The binder covered a helical surface of 10841_t:CDS:1, a Glomeromycetes protein whose sequence here may represent a single domain. All structures and binding effects were evaluated computationally, and none was measured.

Target sequence: MKTTKTDHLVALLRNWFFKKKKLELRNLEQELKAYQHNLNNPKIELEEYEKQCLLNKIKISERKIGNCKDELAENEKEFENEKRELCLRLAYERKDLEPFLRESEH

Starting binder, 88 residues: NPLSSSKEGEDFYGFIIIVIKQLDENGSVSMESMEAYARDPSNPPRERRHVRNALASPKLRRAARRAIEIIETIDDADEAMRRLQRLL

The predicted pose of the binder on its target:
Amino acid sequence: MKTTKTDHLVALLRNWFFKKKKLELRNLEQELKAYQHNLNNPKIELEEYEKQCLLNKIKISERKIGNCKDELAENEKEFENEKRELCLRLAYERKDLEPFLRESEH
Amino acid sequence: NPLSSSKEGEDFYGFIIIVIKQLDENGSVSMESMEAYARDPSNPPRERRHVRNALASPKLRRAARRAIEIIETIDDADEAMRRLQRLL
């Protein structure tokens, strides 16, 4: 089956957005590692307020990472569902899997 | 969209998705139909917000007009995406 222009374009845009979010996650994880390094580095003498600032930044960074991971997981779930639906539609139109489609839909 | 904020990028992405939805559902899309979409309270509030924000920004509005032209006139999805990426 031919995928329509609009279906194909939406898939390309979602893939682009997914890649962008993965890059964002990588950058956030690198940022978290930098904060943890500064907090734990014996060569860096930190005042108590500086330690609290780093701990707060770590907490915020962990929250941002969690949110980004949740968005990626939801996006991947949606993408896999769309892929499954497309595959089923293509198989049905070719009719070589029609018995399987009827059996599996219930 | 290297000079825009993350929020502008999300609004523009959302706008483009609605442009495609309009083309698919109605066979055509225009700046006027997108403005009507944002004004219609029966449409989902998040979608209306993306469209409204994209059309309110002078920079994004110029990009939006270009995006509509690309999506409406270019039949090949891969070519359309390549052109749209220059705006994103």

The covered surface included a hydrophobic strip of target Leu9, Val10, Leu12, Leu13, Trp16 and Phe17, with polar Lys5, Thr6 and His8 at one end. The binder laid its first and fifth helices along this strip. Each trial introduced paired mutations into the working design, the best binder up to that point.

Trial 1 changed Ile71 to Gln and Ile74 to Asp. Both isoleucines had hydrogen-bonded to target Lys5 through their backbones. The pair greatly weakened predicted binding and was dropped. No reliable pose emerged. Since backbone bonds need no particular side chain, the polar replacements may have disturbed the binder's own packing.

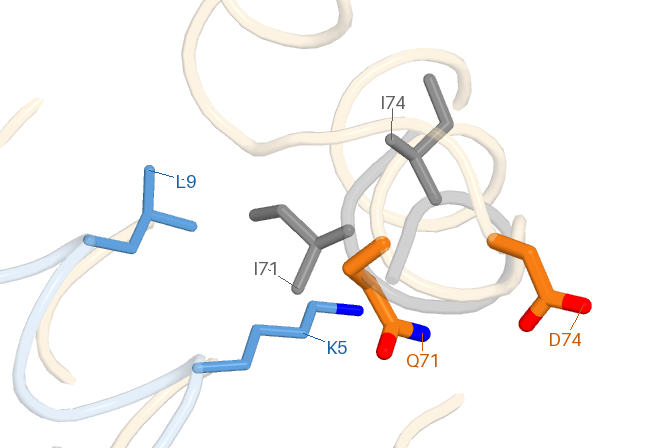
Ile71 to Gln and Ile74 to Asp, overlaid on the earlier pose near target Lys5 and Leu9, with old side chains gray, new ones orange and target residues blue. Here and below, any dashes link polar atoms that lie close in one sampled model; the text counts only contacts that most of the models share.

Trial 2 changed Glu10 to Leu and Gln85 to Met. The originals had grazed target Lys21 and Trp16, respectively. This variant was discarded, as it was predicted to bind worse. Its placement was uncertain, so contacts could not explain the cost of these hydrophobic replacements.

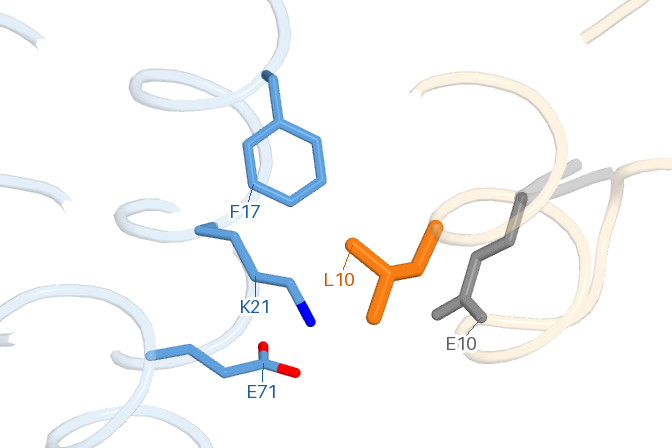
Glu10 to Leu, with target Phe17, Lys21 and Glu71.

Trial 3 changed Glu10, again at the margin of target Lys21, to Asn, and Met81, which lay against target Leu9, Leu12, Leu13 and Trp16, to Phe. The variant was predicted to bind tighter and became the working design. Asn10 rested on target Phe17 and hydrogen-bonded to target Lys21 and Glu71, while Phe81 kept all of methionine's partners except Leu9. Binder Arg46 also gained a salt bridge to target Glu78. A neutral amide can bond to both charges, and a rigid ring plausibly suited the hydrophobic strip, but their contributions were not separated.

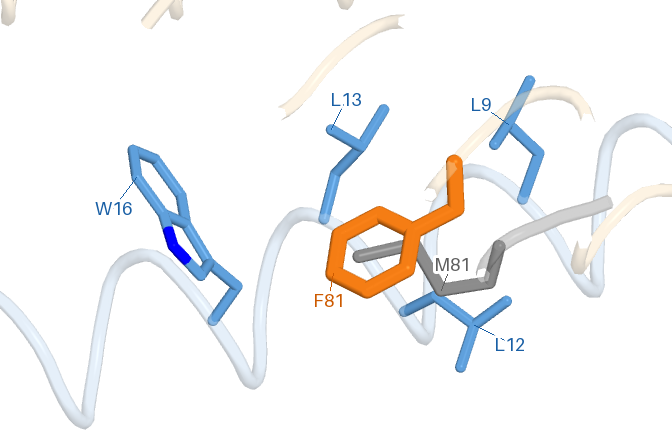
Met81 to Phe, with target Leu9, Leu12, Leu13 and Trp16.

Trial 4 changed Leu3 to Asp and Ala77 to Tyr. Leu3 had no lasting target contact, whereas Ala77 sat against target Lys5, His8 and Leu9. With these mutations, predicted binding was weakened, and neither was kept. Asp3 only brushed target Lys64, Tyr77 exchanged target Leu9 for Leu12, and binder Asn10 lost its bond to target Glu71. The ring may have been too large for this close approach.

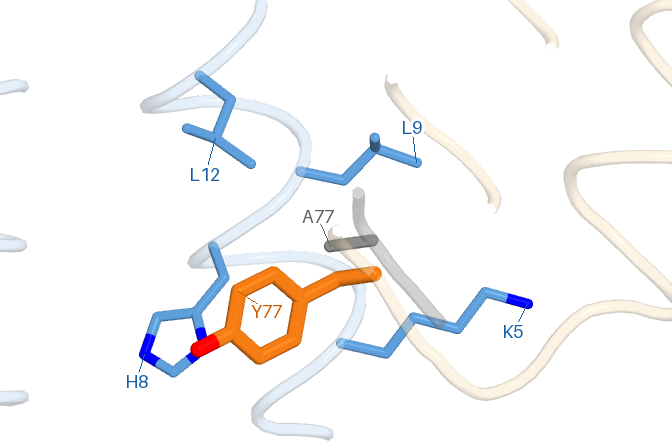
Ala77 to Tyr, with target Lys5, His8, Leu9 and Leu12.

Trial 5 changed Asn1, which had no persistent contact, to Ser, and Gln85, now resting on target Trp16, to Lys. The variant was classed as strongly affinity-enhancing in the model and became the working design. Ser1 remained free and Lys85 stayed on Trp16. Elsewhere, binder Tyr13 gained packing on target Trp16 and a hydrogen bond to target Asn75, while binder Ile17 moved from target Val10 to Arg14. The gain may have reflected better seating of the first helix, although the mutated residues' own contacts did not explain it.

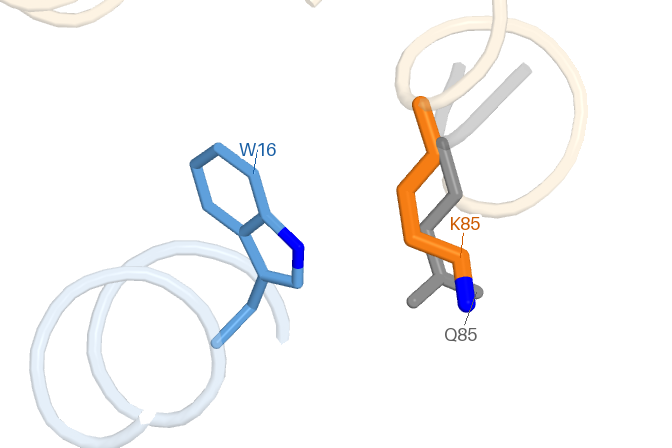
Gln85 to Lys, with target Trp16.

Trial 6 changed Leu60, which lay off the interface, to Gly, and Leu88, which touched target Trp16, to Met. Together they sharply weakened predicted binding and were rejected. Met88 still reached Trp16, but binder Tyr13 lost that contact and its hydrogen bond to target Arg14. Glycine may have loosened the fourth helix, affecting the interface indirectly.

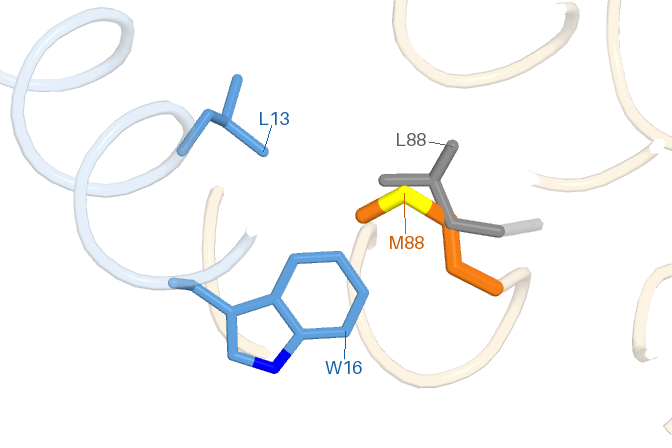
Leu88 to Met, with target Leu13 and Trp16.

Trial 7 changed Asn10 to Gln and Ile74 to Thr. Asn10 had bonded to target Lys21 and Glu71, and the Ile74 backbone to target Lys5. The variant was dropped, with much worse predicted binding. Thr74 preserved the backbone bond, whereas Gln10 lay against target Phe17 and Glu71 without either hydrogen bond. Binder Tyr13 also lost target Trp16 and Asn75. One extra methylene may have put the amide out of register.

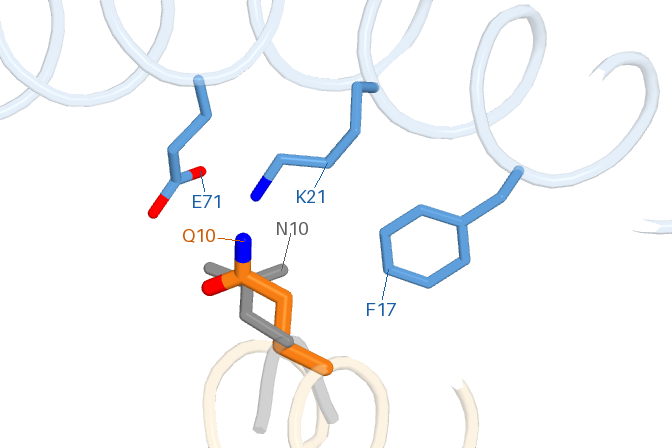
Asn10 to Gln, with target Phe17, Lys21 and Glu71.

Trial 8 changed Ile17 to Tyr and Ala77 to Phe. Ile17 had contacted target Leu13 and Arg14, and Ala77 target His8 and Leu9. Relative to the working design, the variant was predicted to bind far more weakly and was set aside. It adopted another pose, with Tyr17 on target Leu12 and Phe77 on target Leu13, Arg14 and Phe17. The original arrangement probably could not accommodate the added bulk.

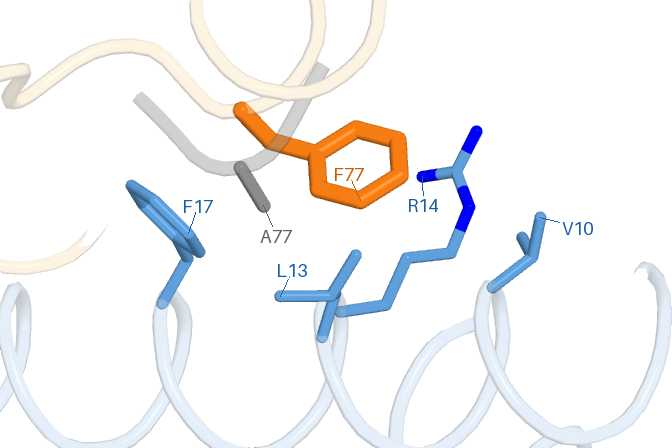
Ala77 to Phe, with the binders superimposed beside target Val10, Leu13, Arg14 and Phe17.

Trial 9 changed Lys21 to Trp and Phe81 to Ile. Binder Lys21 had formed salt bridges with target Glu78 and Glu82, despite lying near the like-charged target Arg14, and Phe81 had covered target Leu12, Leu13 and Trp16. Predicted binding was greatly weakened, and the pair was abandoned. The binder docked differently, leaving Trp21 without a stable partner and Ile81 on target Val10, Leu13 and Arg14. Losing the charge pairs and the flat ring may have removed two anchors.

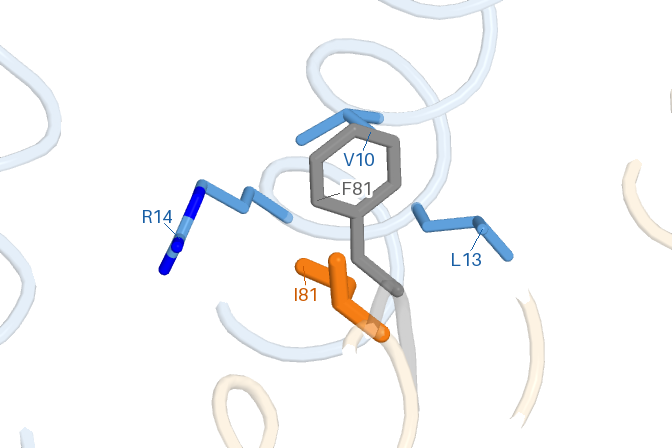
Phe81 to Ile, with the binders superimposed beside target Val10, Leu13 and Arg14.

Trial 10 changed Ile71, whose backbone bonded to target Lys5, to Phe, and Lys85, which lay on target Trp16, to Ala. The variant was rated strongly affinity-lowering in the model and was not retained. No dependable pose was found. Alanine may have been too short to reach Trp16, or phenylalanine too bulky for the binder's fold.

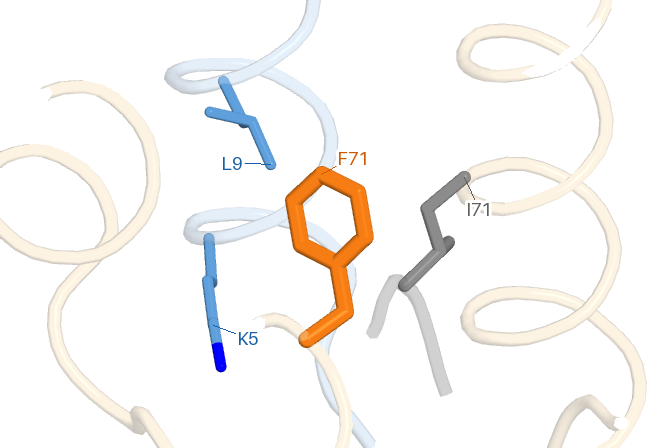
Ile71 to Phe, with target Lys5 and Leu9.

Trial 11 changed both Phe81 and Lys85 to Arg. Both had touched target Trp16, and Phe81 also target Leu12 and Leu13. The mutations greatly weakened predicted binding and were discarded. The complex could not be modelled with confidence. Burying a charge against leucines is generally costly, making Arg81 the likelier cause.

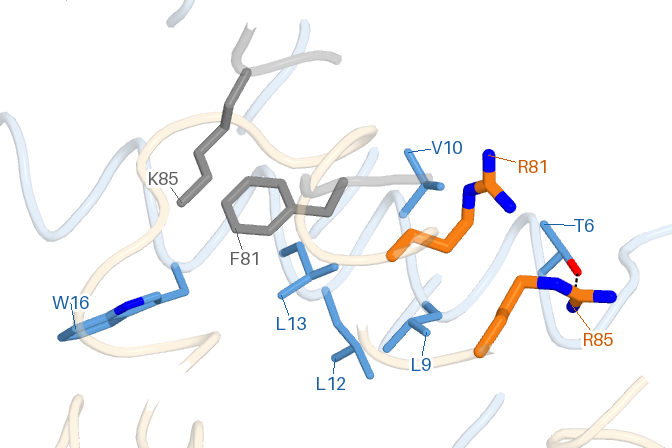
Phe81 to Arg and Lys85 to Arg, with target Thr6, Leu9, Val10, Leu12, Leu13 and Trp16.

Trial 12 changed Asp24, hydrogen-bonded to target Thr6, to Asn, and Leu84, packed against target Leu9, to Met. This variant was rejected, being predicted to bind much worse. Asn24 lost Thr6 and touched target Lys2 instead, while Met84 added target Leu13. Binder Tyr13 lost target Trp16 and Asn75. The short carboxylate may have been the better partner for the threonine hydroxyl.

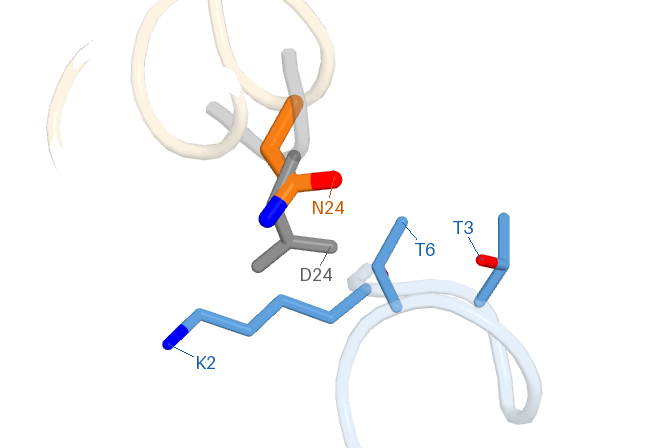
Asp24 to Asn, with target Lys2, Thr3 and Thr6.

Trial 13 changed Ala77 to His and Asp78 to Met. Ala77 had sat on target His8 and Leu9, and Asp78 had skimmed target His8 and Leu12. Against the working design, predicted binding was far weaker, so both were dropped. His77 hydrogen-bonded to target His8 and Met78 reached target Leu12, but the pose shifted, costing contacts with target Leu9, Trp16 and Asn75. Again, a ring at position 77 appeared to displace existing packing.

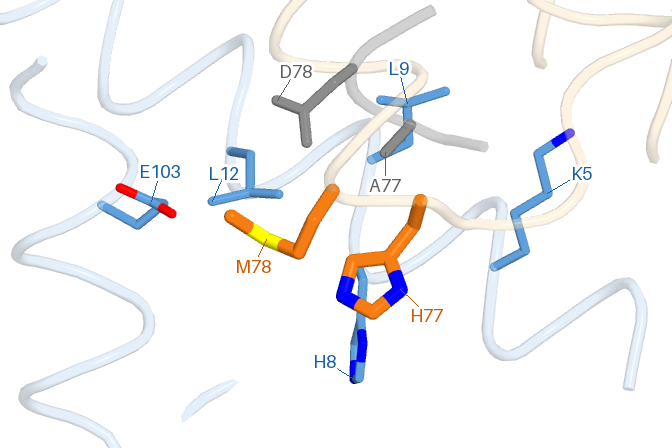
Ala77 to His and Asp78 to Met, with target Lys5, His8, Leu9, Leu12 and Glu103.

Trial 14 changed Ala67, which made no sustained target contact, to Gly, and Asp78, at the fringe of target His8 and Leu12, to Glu. When these were introduced, predicted binding fell steeply, and the working design stood. Glu78 of the binder settled on target His8, but binder Tyr13 lost its bond to target Arg14 and its packing on target Trp16. As in trial 6, glycine may have destabilized the fourth helix.

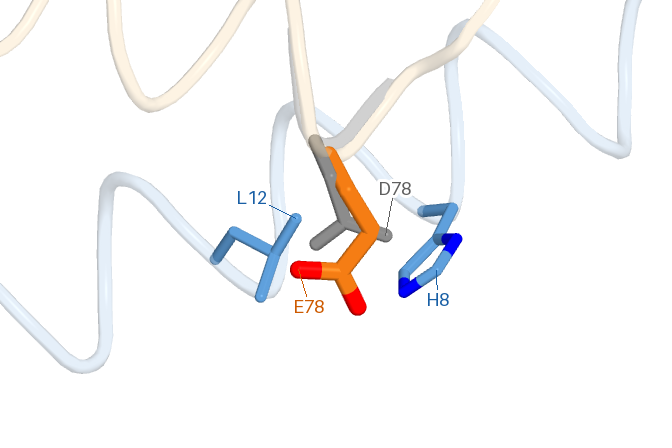
Asp78 to Glu, with target His8 and Leu12.

Trial 15 changed Phe81 to Trp and Lys85 to Glu. The former had covered target Leu12, Leu13 and Trp16, the latter Trp16 alone. The variant was scored as strongly affinity-lowering by the model and was dropped. Trp81 kept the same partners, but Glu85 left the target, and binder Lys21 lost its salt bridge to target Glu82. The shorter, acidic side chain probably suited the indole less well, although the larger ring at 81 could also have contributed.

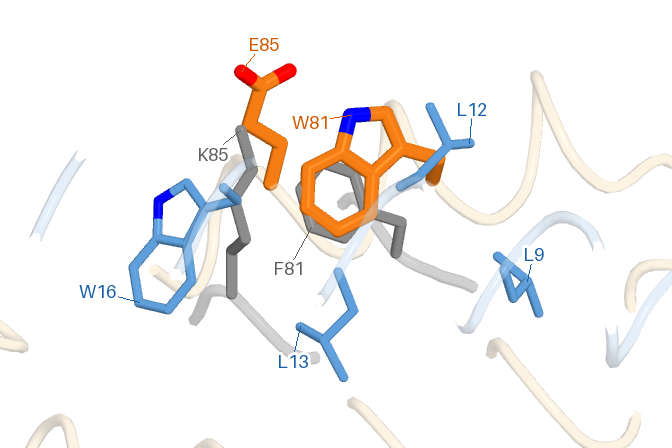
Phe81 to Trp and Lys85 to Glu, with target Leu9, Leu12, Leu13 and Trp16.

Trial 16 changed Ile71 to Lys and Phe81 to Gln. The Ile71 backbone had held target Lys5, and Phe81 had lain on target Leu12, Leu13 and Trp16. The pair markedly weakened predicted binding and was rejected. No credible pose remained, possibly because both positions needed hydrophobic side chains.

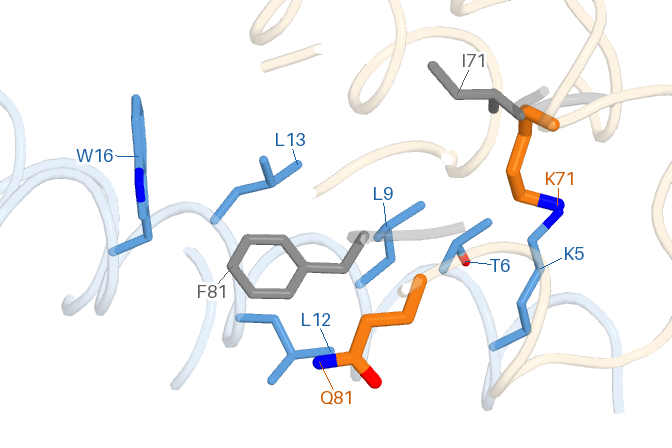
Ile71 to Lys and Phe81 to Gln, overlaid on the earlier pose near target Lys5, Thr6, Leu9, Leu12, Leu13 and Trp16.

Trial 17 changed Asp24, bonded to target Thr6, to Glu, and Asp78, in faint contact with target His8 and Leu12, to Val. The variant was discarded, with far worse predicted binding. Glu24 kept the hydrogen bond but approached target Asp7, and Val78 touched target Phe100. Binder Tyr13 lost its bonds to target Arg14 and Asn75 and its packing on target Trp16. Repulsion from the longer acid, or valine's poor helix propensity, may have been responsible.

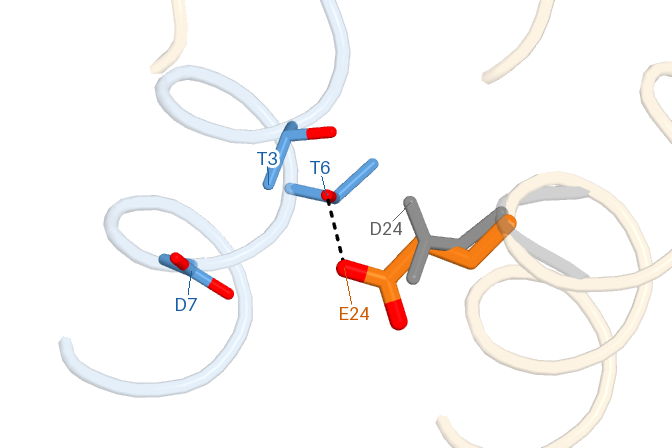
Asp24 to Glu, with the binders superimposed beside target Thr3, Thr6 and Asp7.

The best design was that of trial 5, carrying Asn1 to Ser, Glu10 to Asn, Met81 to Phe and Gln85 to Lys. It was predicted to bind far better than the starting binder, with a confidently modelled interface.

Final sequence: SPLSSSKEGNDFYGFIIIVIKQLDENGSVSMESMEAYARDPSNPPRERRHVRNALASPKLRRAARRAIEIIETIDDADEAFRRLKRLL

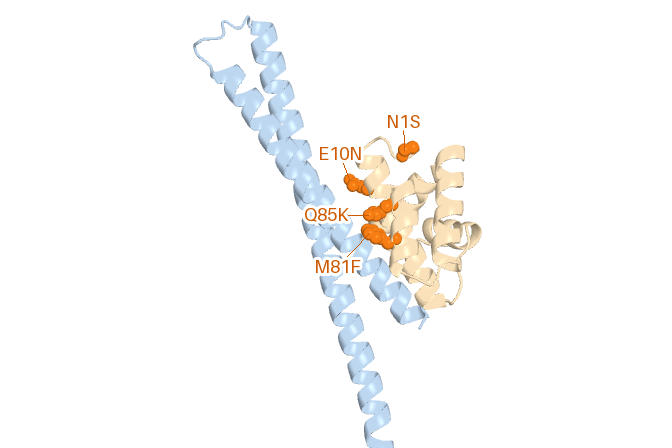
The final complex, with the target pale blue, the binder pale orange and side chains that differ from the start as orange spheres.

The predictions favored close hydrophobic coverage of the target strip: binder Phe81 over Leu12, Leu13 and Trp16; Ala77, Ala80, Ile20 and Leu84 around Leu9; Ile17 on Leu13; and the long side chains of Lys85 and Leu88 on Trp16. Binder Tyr13 combined aromatic packing with hydrogen bonds to target Arg14 and Asn75, and its contacts eroded in many weaker variants. At the edges, the predictions favored a short amide at binder position 10 for target Lys21 and Glu71, a short acid at 24 for target Thr6, a positive charge at 21 for target Glu78 and Glu82, and isoleucines at 71 and 74, whose backbones held target Lys5. They disfavored rings at 77, polar or charged residues at 81, replacement of Ile71 or Asp78, and glycine in the fourth helix. Because every mutation was tested in a pair, these preferences for individual positions remained inferences.